Biochemist: How does a binder grip a surface where charged side chains, which prefer water, lie among nonpolar ones? That is the problem at this site of helices, loops and a strand on a HIT domain-containing protein from Alphaproteobacteria.

The target is: MRAELDQRLAADSIHVAWLEPDIEVRLMDDQRFVWVLLIPLGADYVEPHDLPDITFRKLFDHARSLSAKLKQQTAADKINMAVLGNHVSQLHLHLIMRHAKDVAWPEPVWGKGQPIKMGDEDIIAARKLVQTALN

The starting nanobody is: QVQLVESGGGLVQAGGSLRLSCAASGSISSIILMGWYRQAPGKQRELVATIATDGDTNYADSVKGRFTISRDNAKNTVYLQMNSLKPEDTAVYYCRHLALGRYQFVAYWGQGTQVTVSS

Predicted complex (target, then binder):
């Protein structure tokens, strides 16, 4: 049985896919960046060290594969990969495609401007893009 | 950059048909969603139909069964076949495509084409 997704993560992102073991992929609803989350929901995890060994390995295997595919699709200059948690303590791994011309460069994306939400059809199309990168 | 040019608008009697075309040029390989919006005088712009690169379509409830979106990849052109037209379909129709940029999602718009349905 999967843990409940934090409401703030649910509000700021959309579901993309489930990966083994019980890892949710979500896309941030912000057209300024190609920004995905990997969220292990096999239990109520807070820190990476709370993860079972297999889950920890799979989380980072998935992150490596997905970030490589997304970088190839976007032609981004860099990937930012991070775990923070100062606002939402539920463990969630960020994967963010970065470019020298993005609105936050060279700074991290947090604290820079406001998200620009996509409409329903746009975010569905963006979700399909991320789904393709998981194959 | 992506450039979109609409054609096919005009005046038609209620119950009639029109076919709109939207030709895309530029960085067309980056397009992930294609579609049509419309705006009647004094109203907000609204979605009419979309078609994704995998062929999935979506339609506004007000046009389902009457309008069909399609594409011709060889011509980089998206079509909107509008049948059983009603006076309430009168609007400026805009081609709009969503593209994947190098780090962000970008919407491109055509200039619009007038469709007028007389009663």
């Amino acid at each position: 049985m999967r843990a409940e997704l934090d409401q703030r993560l649910a509000a700021d992102s959309i579901h993309v896919a489930w990966l083994e073991p019980d890892i949710e992929v979500r896309l941030m609803d912000d057209q300024r960046f190609v920004w995905v989350l990997l969220i292990p929901l096999g239990a109520d995890y807070v820190e990476p060290h709370d993860l079972p060994d297999i889950t920890f390995r799979k989380l980072f295997d998935h992150a490596r594969s997905l970030s490589a595919k997304l970088k190839q699709q976007t032609a981004a200059d860099k990937i930012n990969m991070a775990v923070l948690g100062n606002h939402v303590s539920q463990l969630h791994l960020h994967l963010i495609m970065r470019h020298a011309k993005d609105v936050a460069w060279p700074e991290p994306v947090w604290g820079k401007g406001q998200p620009i939400k996509m409409g329903d059809e746009d975010i569905i199309a963006a979700r399909k893009l991320v789904q393709t990168a998981l194959n | 950059q992506v450039q979109l040019v609409e054609s096919g608008g005009g005046l038609v009697q209620a119950g009639g048909s029109l076919r709109l075309s939207c030709a895309a040029s530029g960085s067309i390989s980056s397009i992930i969603l294609m579609g049509w919006y419309r705006q009647a005088p004094g109203k907000q712009r609204e979605l009419v139909a979309t078609i994704a690169t995998d062929g999935d379509t979506n339609y506004a409830d007000s046009v389902k069964g009457r309008f069909t979106i399609s594409r011709d990849n060889a011509k980089n052109t998206v079509y909107l076949q509008m049948n059983s037209l009603k006076p309430e379909d009168t609007a400026v129709y805009y081609c709009r495509h969503l593209a994947l940029g190098r780090y962000q999602f970008v919407a491109y718009w055509g200039q619009g084409t007038q469709v007028t349905v007389s009663s």

Structural biologist: The structures and binding outcomes here are computed predictions, not measurements. Numbering runs sequentially along each chain, not by an antibody scheme. Each step alters the baseline, the best nanobody so far, and is compared with it.

Biochemist: What does Tyr103 to Arg do in the binder's CDR3 loop? The tyrosine lies against target His99, Lys101 and Asp102, and hydrogen-bonds to the backbones of Val34 and Lys101.

Structural biologist: Predicted affinity is much lower. No reliable pose emerges, so I can only infer that a flexible cation is a poor replacement for the ring.

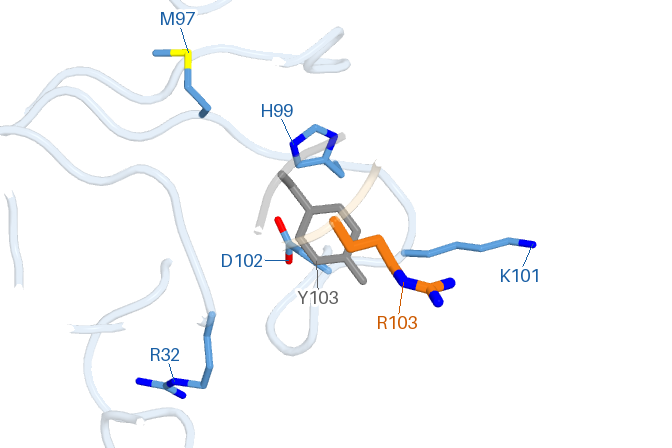
Tyr103 to Arg near target His99, Lys101 and Asp102, with the old side chain gray, the new one orange and target residues blue. The close-ups each come from a single predicted structure, whose polar contacts are dashed; the text follows the consensus of the predictions, so the two can differ.

Biochemist: And Tyr103 to Leu, at the same target loop?

Structural biologist: That is predicted to be very harmful too, and the binder's placement is uncertain. Hydrophobicity alone seems insufficient here.

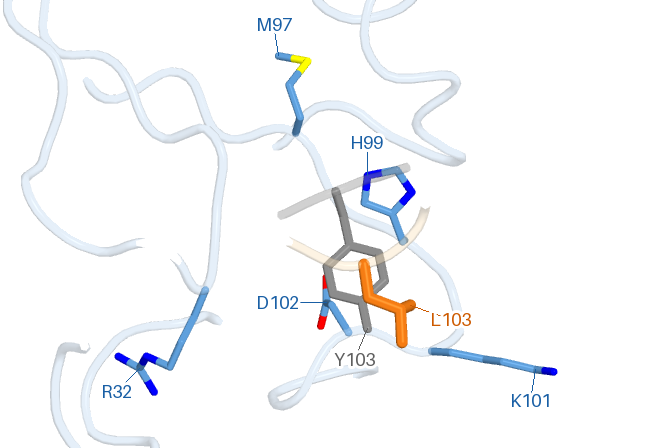
Tyr103 to Leu beside target His99, Lys101 and Asp102.

Biochemist: In CDR3, Arg96 forms a salt bridge with target Asp122. What about Arg96 to Phe?

Structural biologist: Predicted affinity falls steeply. There is no trustworthy pose, but phenylalanine cannot pair with a carboxylate, which probably contributes.

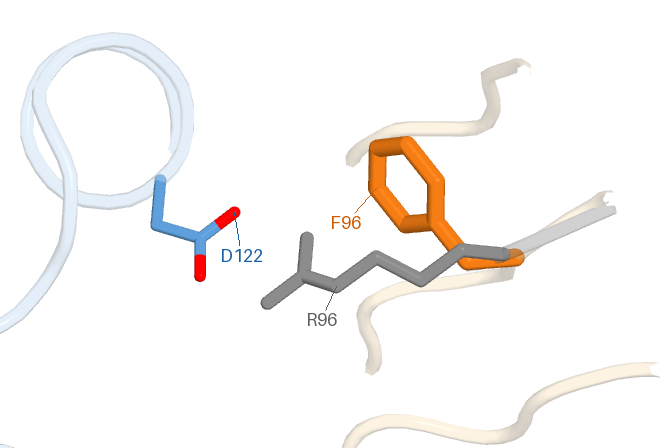
Arg96 to Phe near target Asp122, with the variant laid onto the earlier design's pose.

Biochemist: Phe105 in CDR3 hydrogen-bonds backbone to backbone with target Gln31 and nestles among Gln31, Val34, Met118, Ala126 and Leu129. How does Phe105 to Leu fare?

Structural biologist: Affinity is predicted to be far lower, with no dependable pose. Leucine may be too small or the wrong shape for this largely nonpolar pocket.

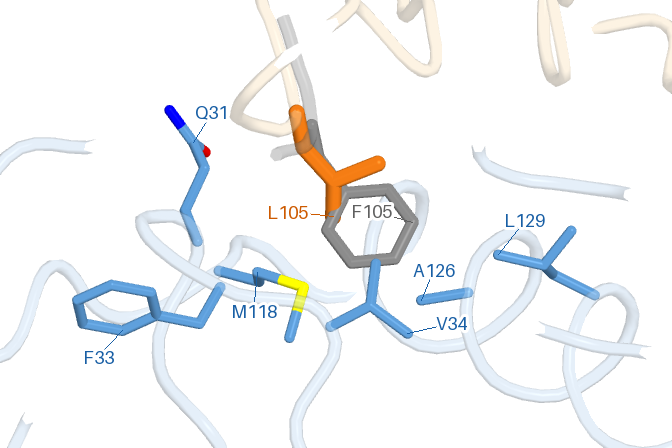
Phe105 to Leu among target Gln31, Val34, Met118, Ala126 and Leu129.

Biochemist: What of Tyr103 to Gly, where the ring meets the target's His99 loop?

Structural biologist: It is predicted to be harmful, though less so than arginine or leucine. Gly103 makes backbone hydrogen bonds with target Val34 and Thr74, and binder Arg102 gains one to target His99. Flexibility may partly offset the missing ring.

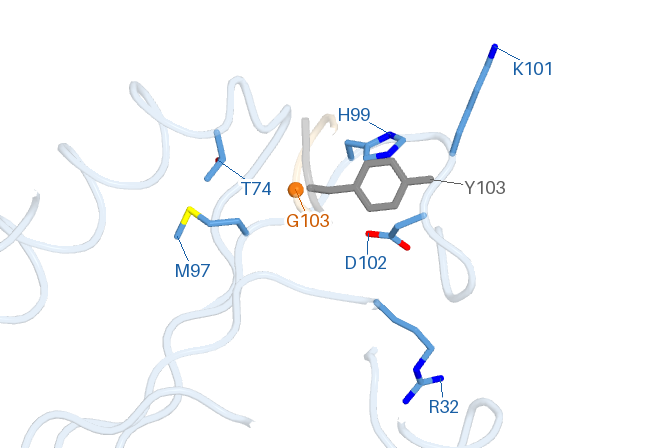
Tyr103 to Gly with target Thr74, His99, Lys101 and Asp102.

Biochemist: This step combines Leu33 to Ala in CDR1 with Ala52 to Phe and Asn58 to Arg in CDR2. Leu33 contacts target Glu121 and Ala125, Ala52 grazes target Lys128, and Asn58 hydrogen-bonds to target Glu121.

Structural biologist: Predicted affinity is higher, and all three enter the baseline. Ala33 only brushes target Ala125, while Phe52 covers target Ile124, Ala125 and Lys128. Arg58 forms a salt bridge with target Glu121 and touches Ile124. Better coverage of this helix plausibly helps, but no single substitution can take the credit.

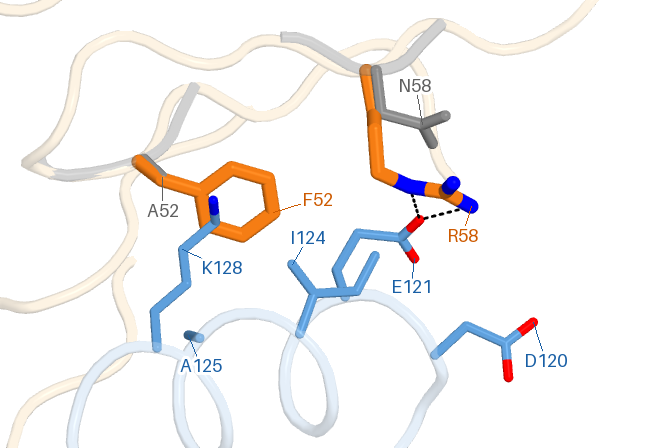
Ala52 to Phe and Asn58 to Arg beside target Glu121, Ile124, Ala125 and Lys128.

Biochemist: Ser30 in CDR1 has no consistent target contact. What happens with Ser30 to His?

Structural biologist: It is predicted to be harmless but no better, so serine stays. His30 touches target Gln73 and hydrogen-bonds to its backbone, contacts that bring no evident benefit.

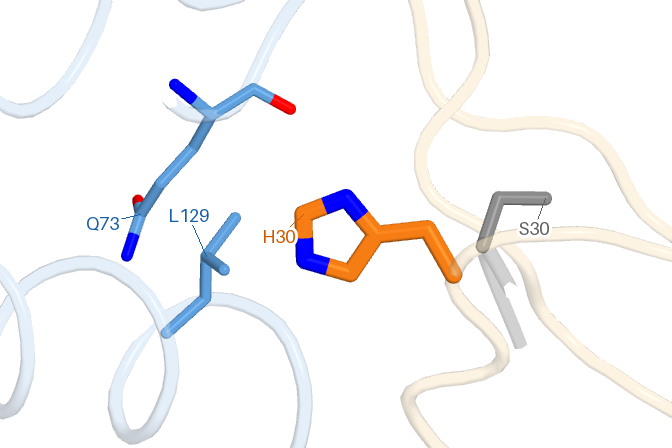
Ser30 to His near target Gln73 and Leu129.

Biochemist: And Phe105 to Tyr, in the pocket lined by target Val34, Met118 and Leu129?

Structural biologist: Predicted affinity is lower. Tyrosine keeps most contacts but loses target Leu129. Its hydroxyl may be costly to bury, or may shift the ring.

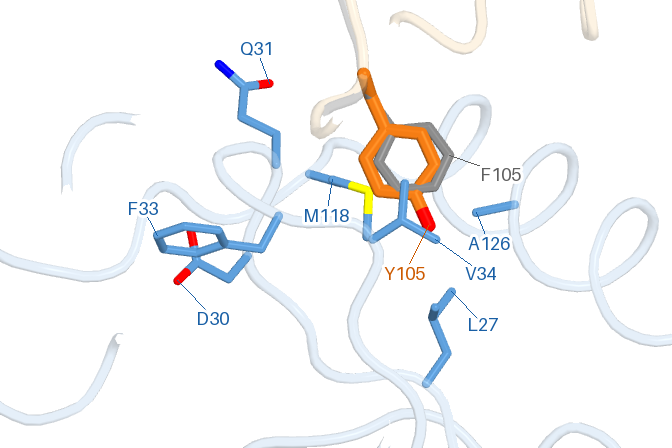
Phe105 to Tyr among target Gln31, Val34, Met118 and Ala126.

Biochemist: In the baseline, CDR3's Arg102 rests against target His99. What does Arg102 to Ser do?

Structural biologist: This substitution is predicted to be helpful and is carried forward. Ser102 contacts target Ala75 and His99, and its backbone hydrogen-bonds with those of target Ala75 and Ala76. A small side chain may let the loop settle closer.

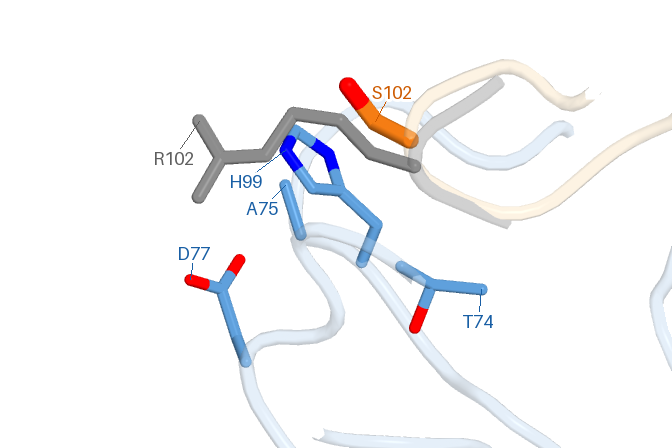
Arg102 to Ser near target Thr74, Ala75, Asp77 and His99.

Biochemist: How about Phe105 to Ser, in the target's Val34 and Met118 pocket?

Structural biologist: Computed affinity is much lower. Serine scarcely reaches target Gln31, and binder Ser102 loses target Ala75. Emptying the pocket is the likely cost.

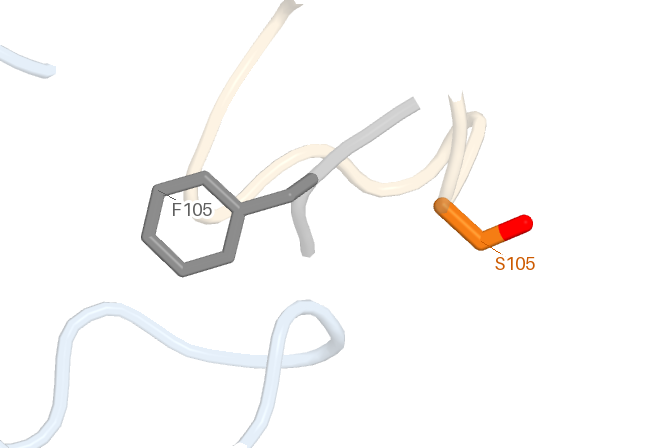
Phe105 to Ser, with the old binder laid onto the new pose.

Biochemist: Binder Arg58 pairs with target Glu121 and touches Ile124. What follows from Arg58 to Asp?

Structural biologist: Lower predicted affinity. Asp58 loses target Ile124 and puts a negative charge beside Glu121, probably turning attraction into repulsion.

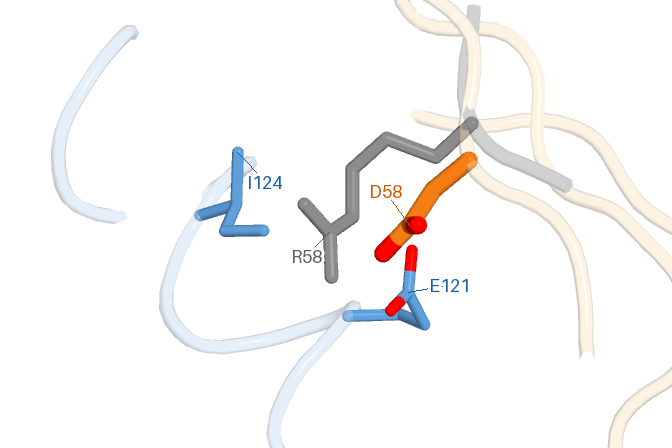
Arg58 to Asp beside target Glu121 and Ile124.

Biochemist: Now take Ile32 to Met in CDR1, with Gly101 to Ala and Phe105 to His in CDR3. Ile32 contacts target Ala125, Gly101 skims target Thr74, and Phe105 fills its pocket.

Structural biologist: Together they are predicted to be very harmful. Met32 touches target Ala125 and Ala126, Ala101 has no stable partner, and His105 keeps only target Gln31. Lost pocket packing fits the earlier steps, though the substitutions are not separated here.

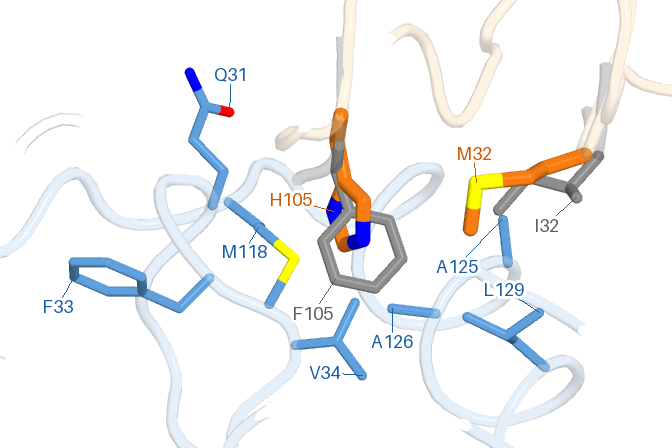
Phe105 to His and Ile32 to Met with target Gln31, Val34, Met118, Ala125 and Ala126.

Biochemist: Leu100 in CDR3 sits against target Gln73, Thr74 and Leu129. What about Leu100 to His?

Structural biologist: Predicted affinity drops. Histidine retains only target Leu129, and binder Ser102 shifts from target Ala75 and Ala76 to Thr74. The polar ring seems less able to bridge these helices.

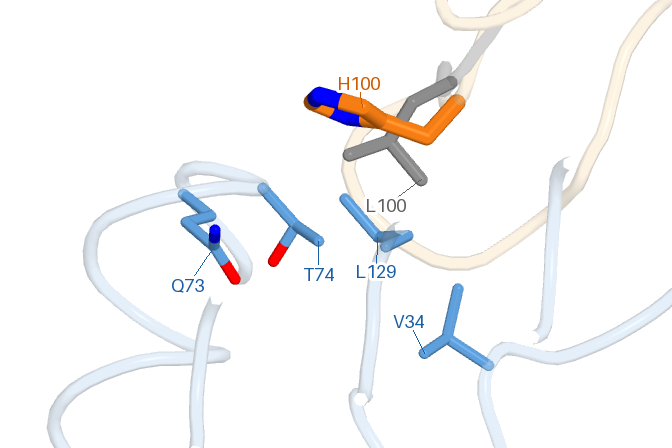
Leu100 to His near target Gln73, Thr74 and Leu129.

Biochemist: Leu98, also in CDR3, leans on target Asp122. How does Leu98 to Asn turn out?

Structural biologist: Modelled affinity is far lower. Asn98 hydrogen-bonds to target Asp122, but binder Ser102 loses its bonds to target Ala75 and Ala76. The new bond may not repay the cost of stripping water from an amide and losing leucine's packing.

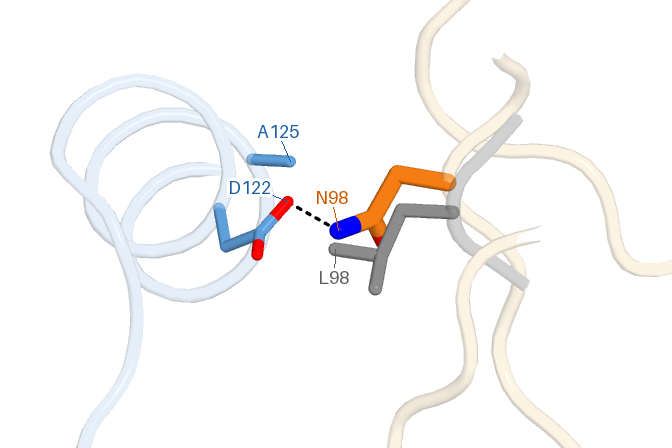
Leu98 to Asn beside target Asp122 and Ala125.

Biochemist: And Leu98 to Asp, at that same contact?

Structural biologist: It too is predicted to be very harmful. Asp98 touches target Ala125 and sits near Asp122, which presumably repels it. Other contacts rearrange, with binder Phe52 leaving target Ala125.

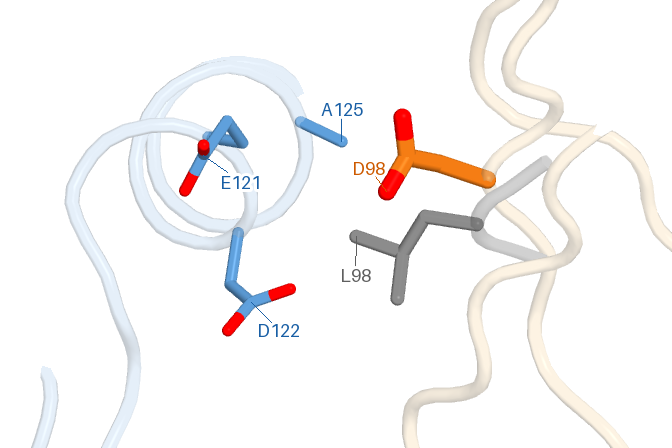
Leu98 to Asp near target Glu121, Asp122 and Ala125.

Biochemist: What about Ile32 to Val, Phe52 to Tyr and Leu100 to Ile together? Ile32 meets target Ala125, Phe52 covers target Ile124, Ala125 and Lys128, and Leu100 spans target Gln73, Thr74 and Leu129.

Structural biologist: Predicted affinity is much lower. Val32 moves to target Leu129, Tyr52 keeps the same partners, and Ile100 holds only target Thr74. Side-chain shape may matter even among similar residues, but I cannot assign the loss to one substitution.

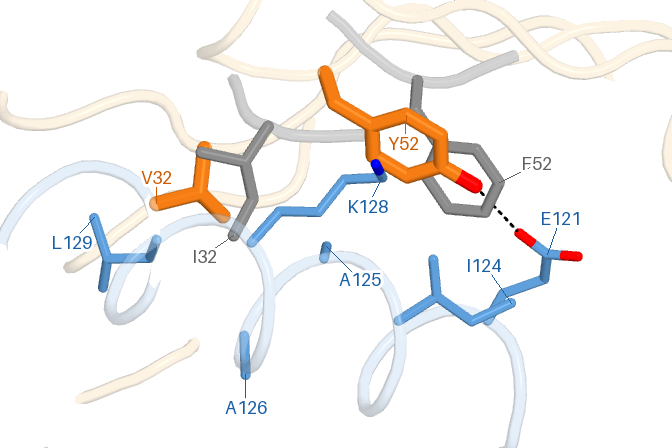
Phe52 to Tyr and Ile32 to Val with target Ile124, Ala125, Lys128 and Leu129.

Biochemist: Gln104 in CDR3 lies against target Arg32. What does Gln104 to Gly do?

Structural biologist: Affinity is predicted to be higher, so glycine joins the baseline. It only grazes target Gln31, Arg32 and Phe33. Binder Tyr103 gains target Val103, Ser102 gains a backbone bond to target His99 while losing Ala75, and binder Leu100 loses target Gln73. The contacts give no clear explanation, though backbone freedom may help seat the flanking rings.

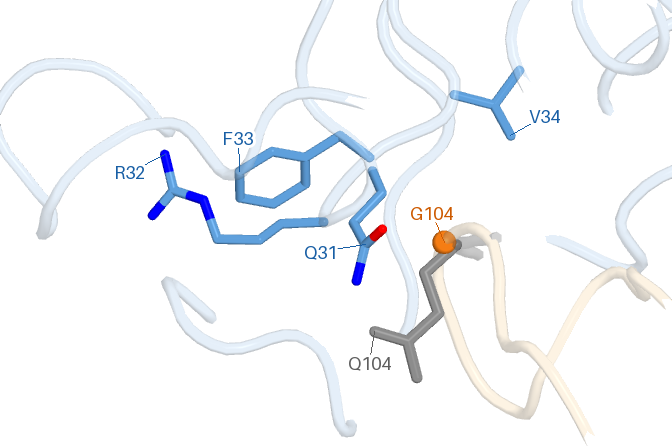
Gln104 to Gly beside target Gln31, Arg32, Phe33 and Val34.

Biochemist: And Arg58 to His, where arginine meets target Glu121 and Ile124?

Structural biologist: Predicted affinity is about the same, and arginine stays. His58 loses target Ile124 but touches and hydrogen-bonds to Glu121, suggesting that a salt bridge is optional here.

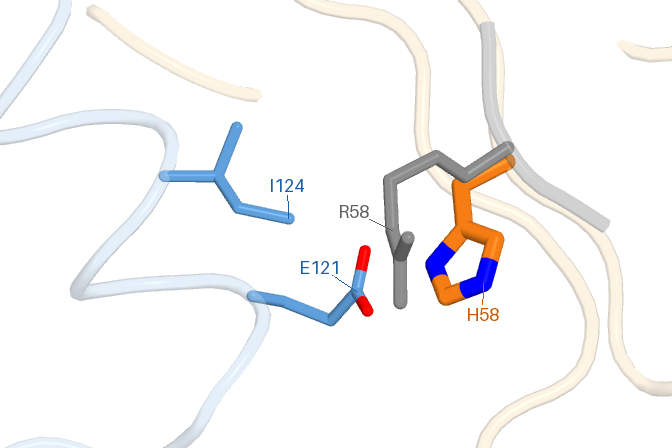
Arg58 to His near target Glu121 and Ile124.

Biochemist: Which design is best overall?

Structural biologist: The one carrying Leu33 to Ala, Ala52 to Phe, Asn58 to Arg, Arg102 to Ser and Gln104 to Gly. Its predicted affinity is far higher than the starting nanobody's, and its interface is confidently modelled.

Its sequence is: QVQLVESGGGLVQAGGSLRLSCAASGSISSIIAMGWYRQAPGKQRELVATIFTDGDTRYADSVKGRFTISRDNAKNTVYLQMNSLKPEDTAVYYCRHLALGSYGFVAYWGQGTQVTVSS

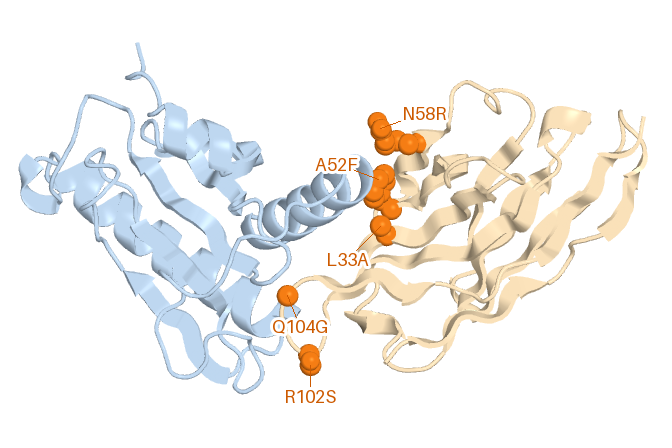
The final complex, with the target pale blue, the binder pale orange and side chains that differ from the start as orange spheres.

Biochemist: So what does this target want from a binder?

Structural biologist: In CDR3, the predictions favor phenylalanine at 105 for the pocket of target Val34, Met118, Ala126 and Leu129, and tyrosine at 103 against the target's His99 loop, with small residues at binder positions 102 and 104. They also favor leucines at 98 and 100, and Arg96 opposite target Asp122.

In CDR2, they favor arginine or histidine at 58 facing target Glu121. Binder Phe52 covers the helix, though its predicted benefit appears only in combination. Binder Asp54 and Asp56 pair with target Lys128, but no step tests them.

The predictions argue against acids facing target Glu121 or Asp122, against smaller or more polar residues at binder position 105, and against trading the leucines' close packing for polar groups, even when a new hydrogen bond forms.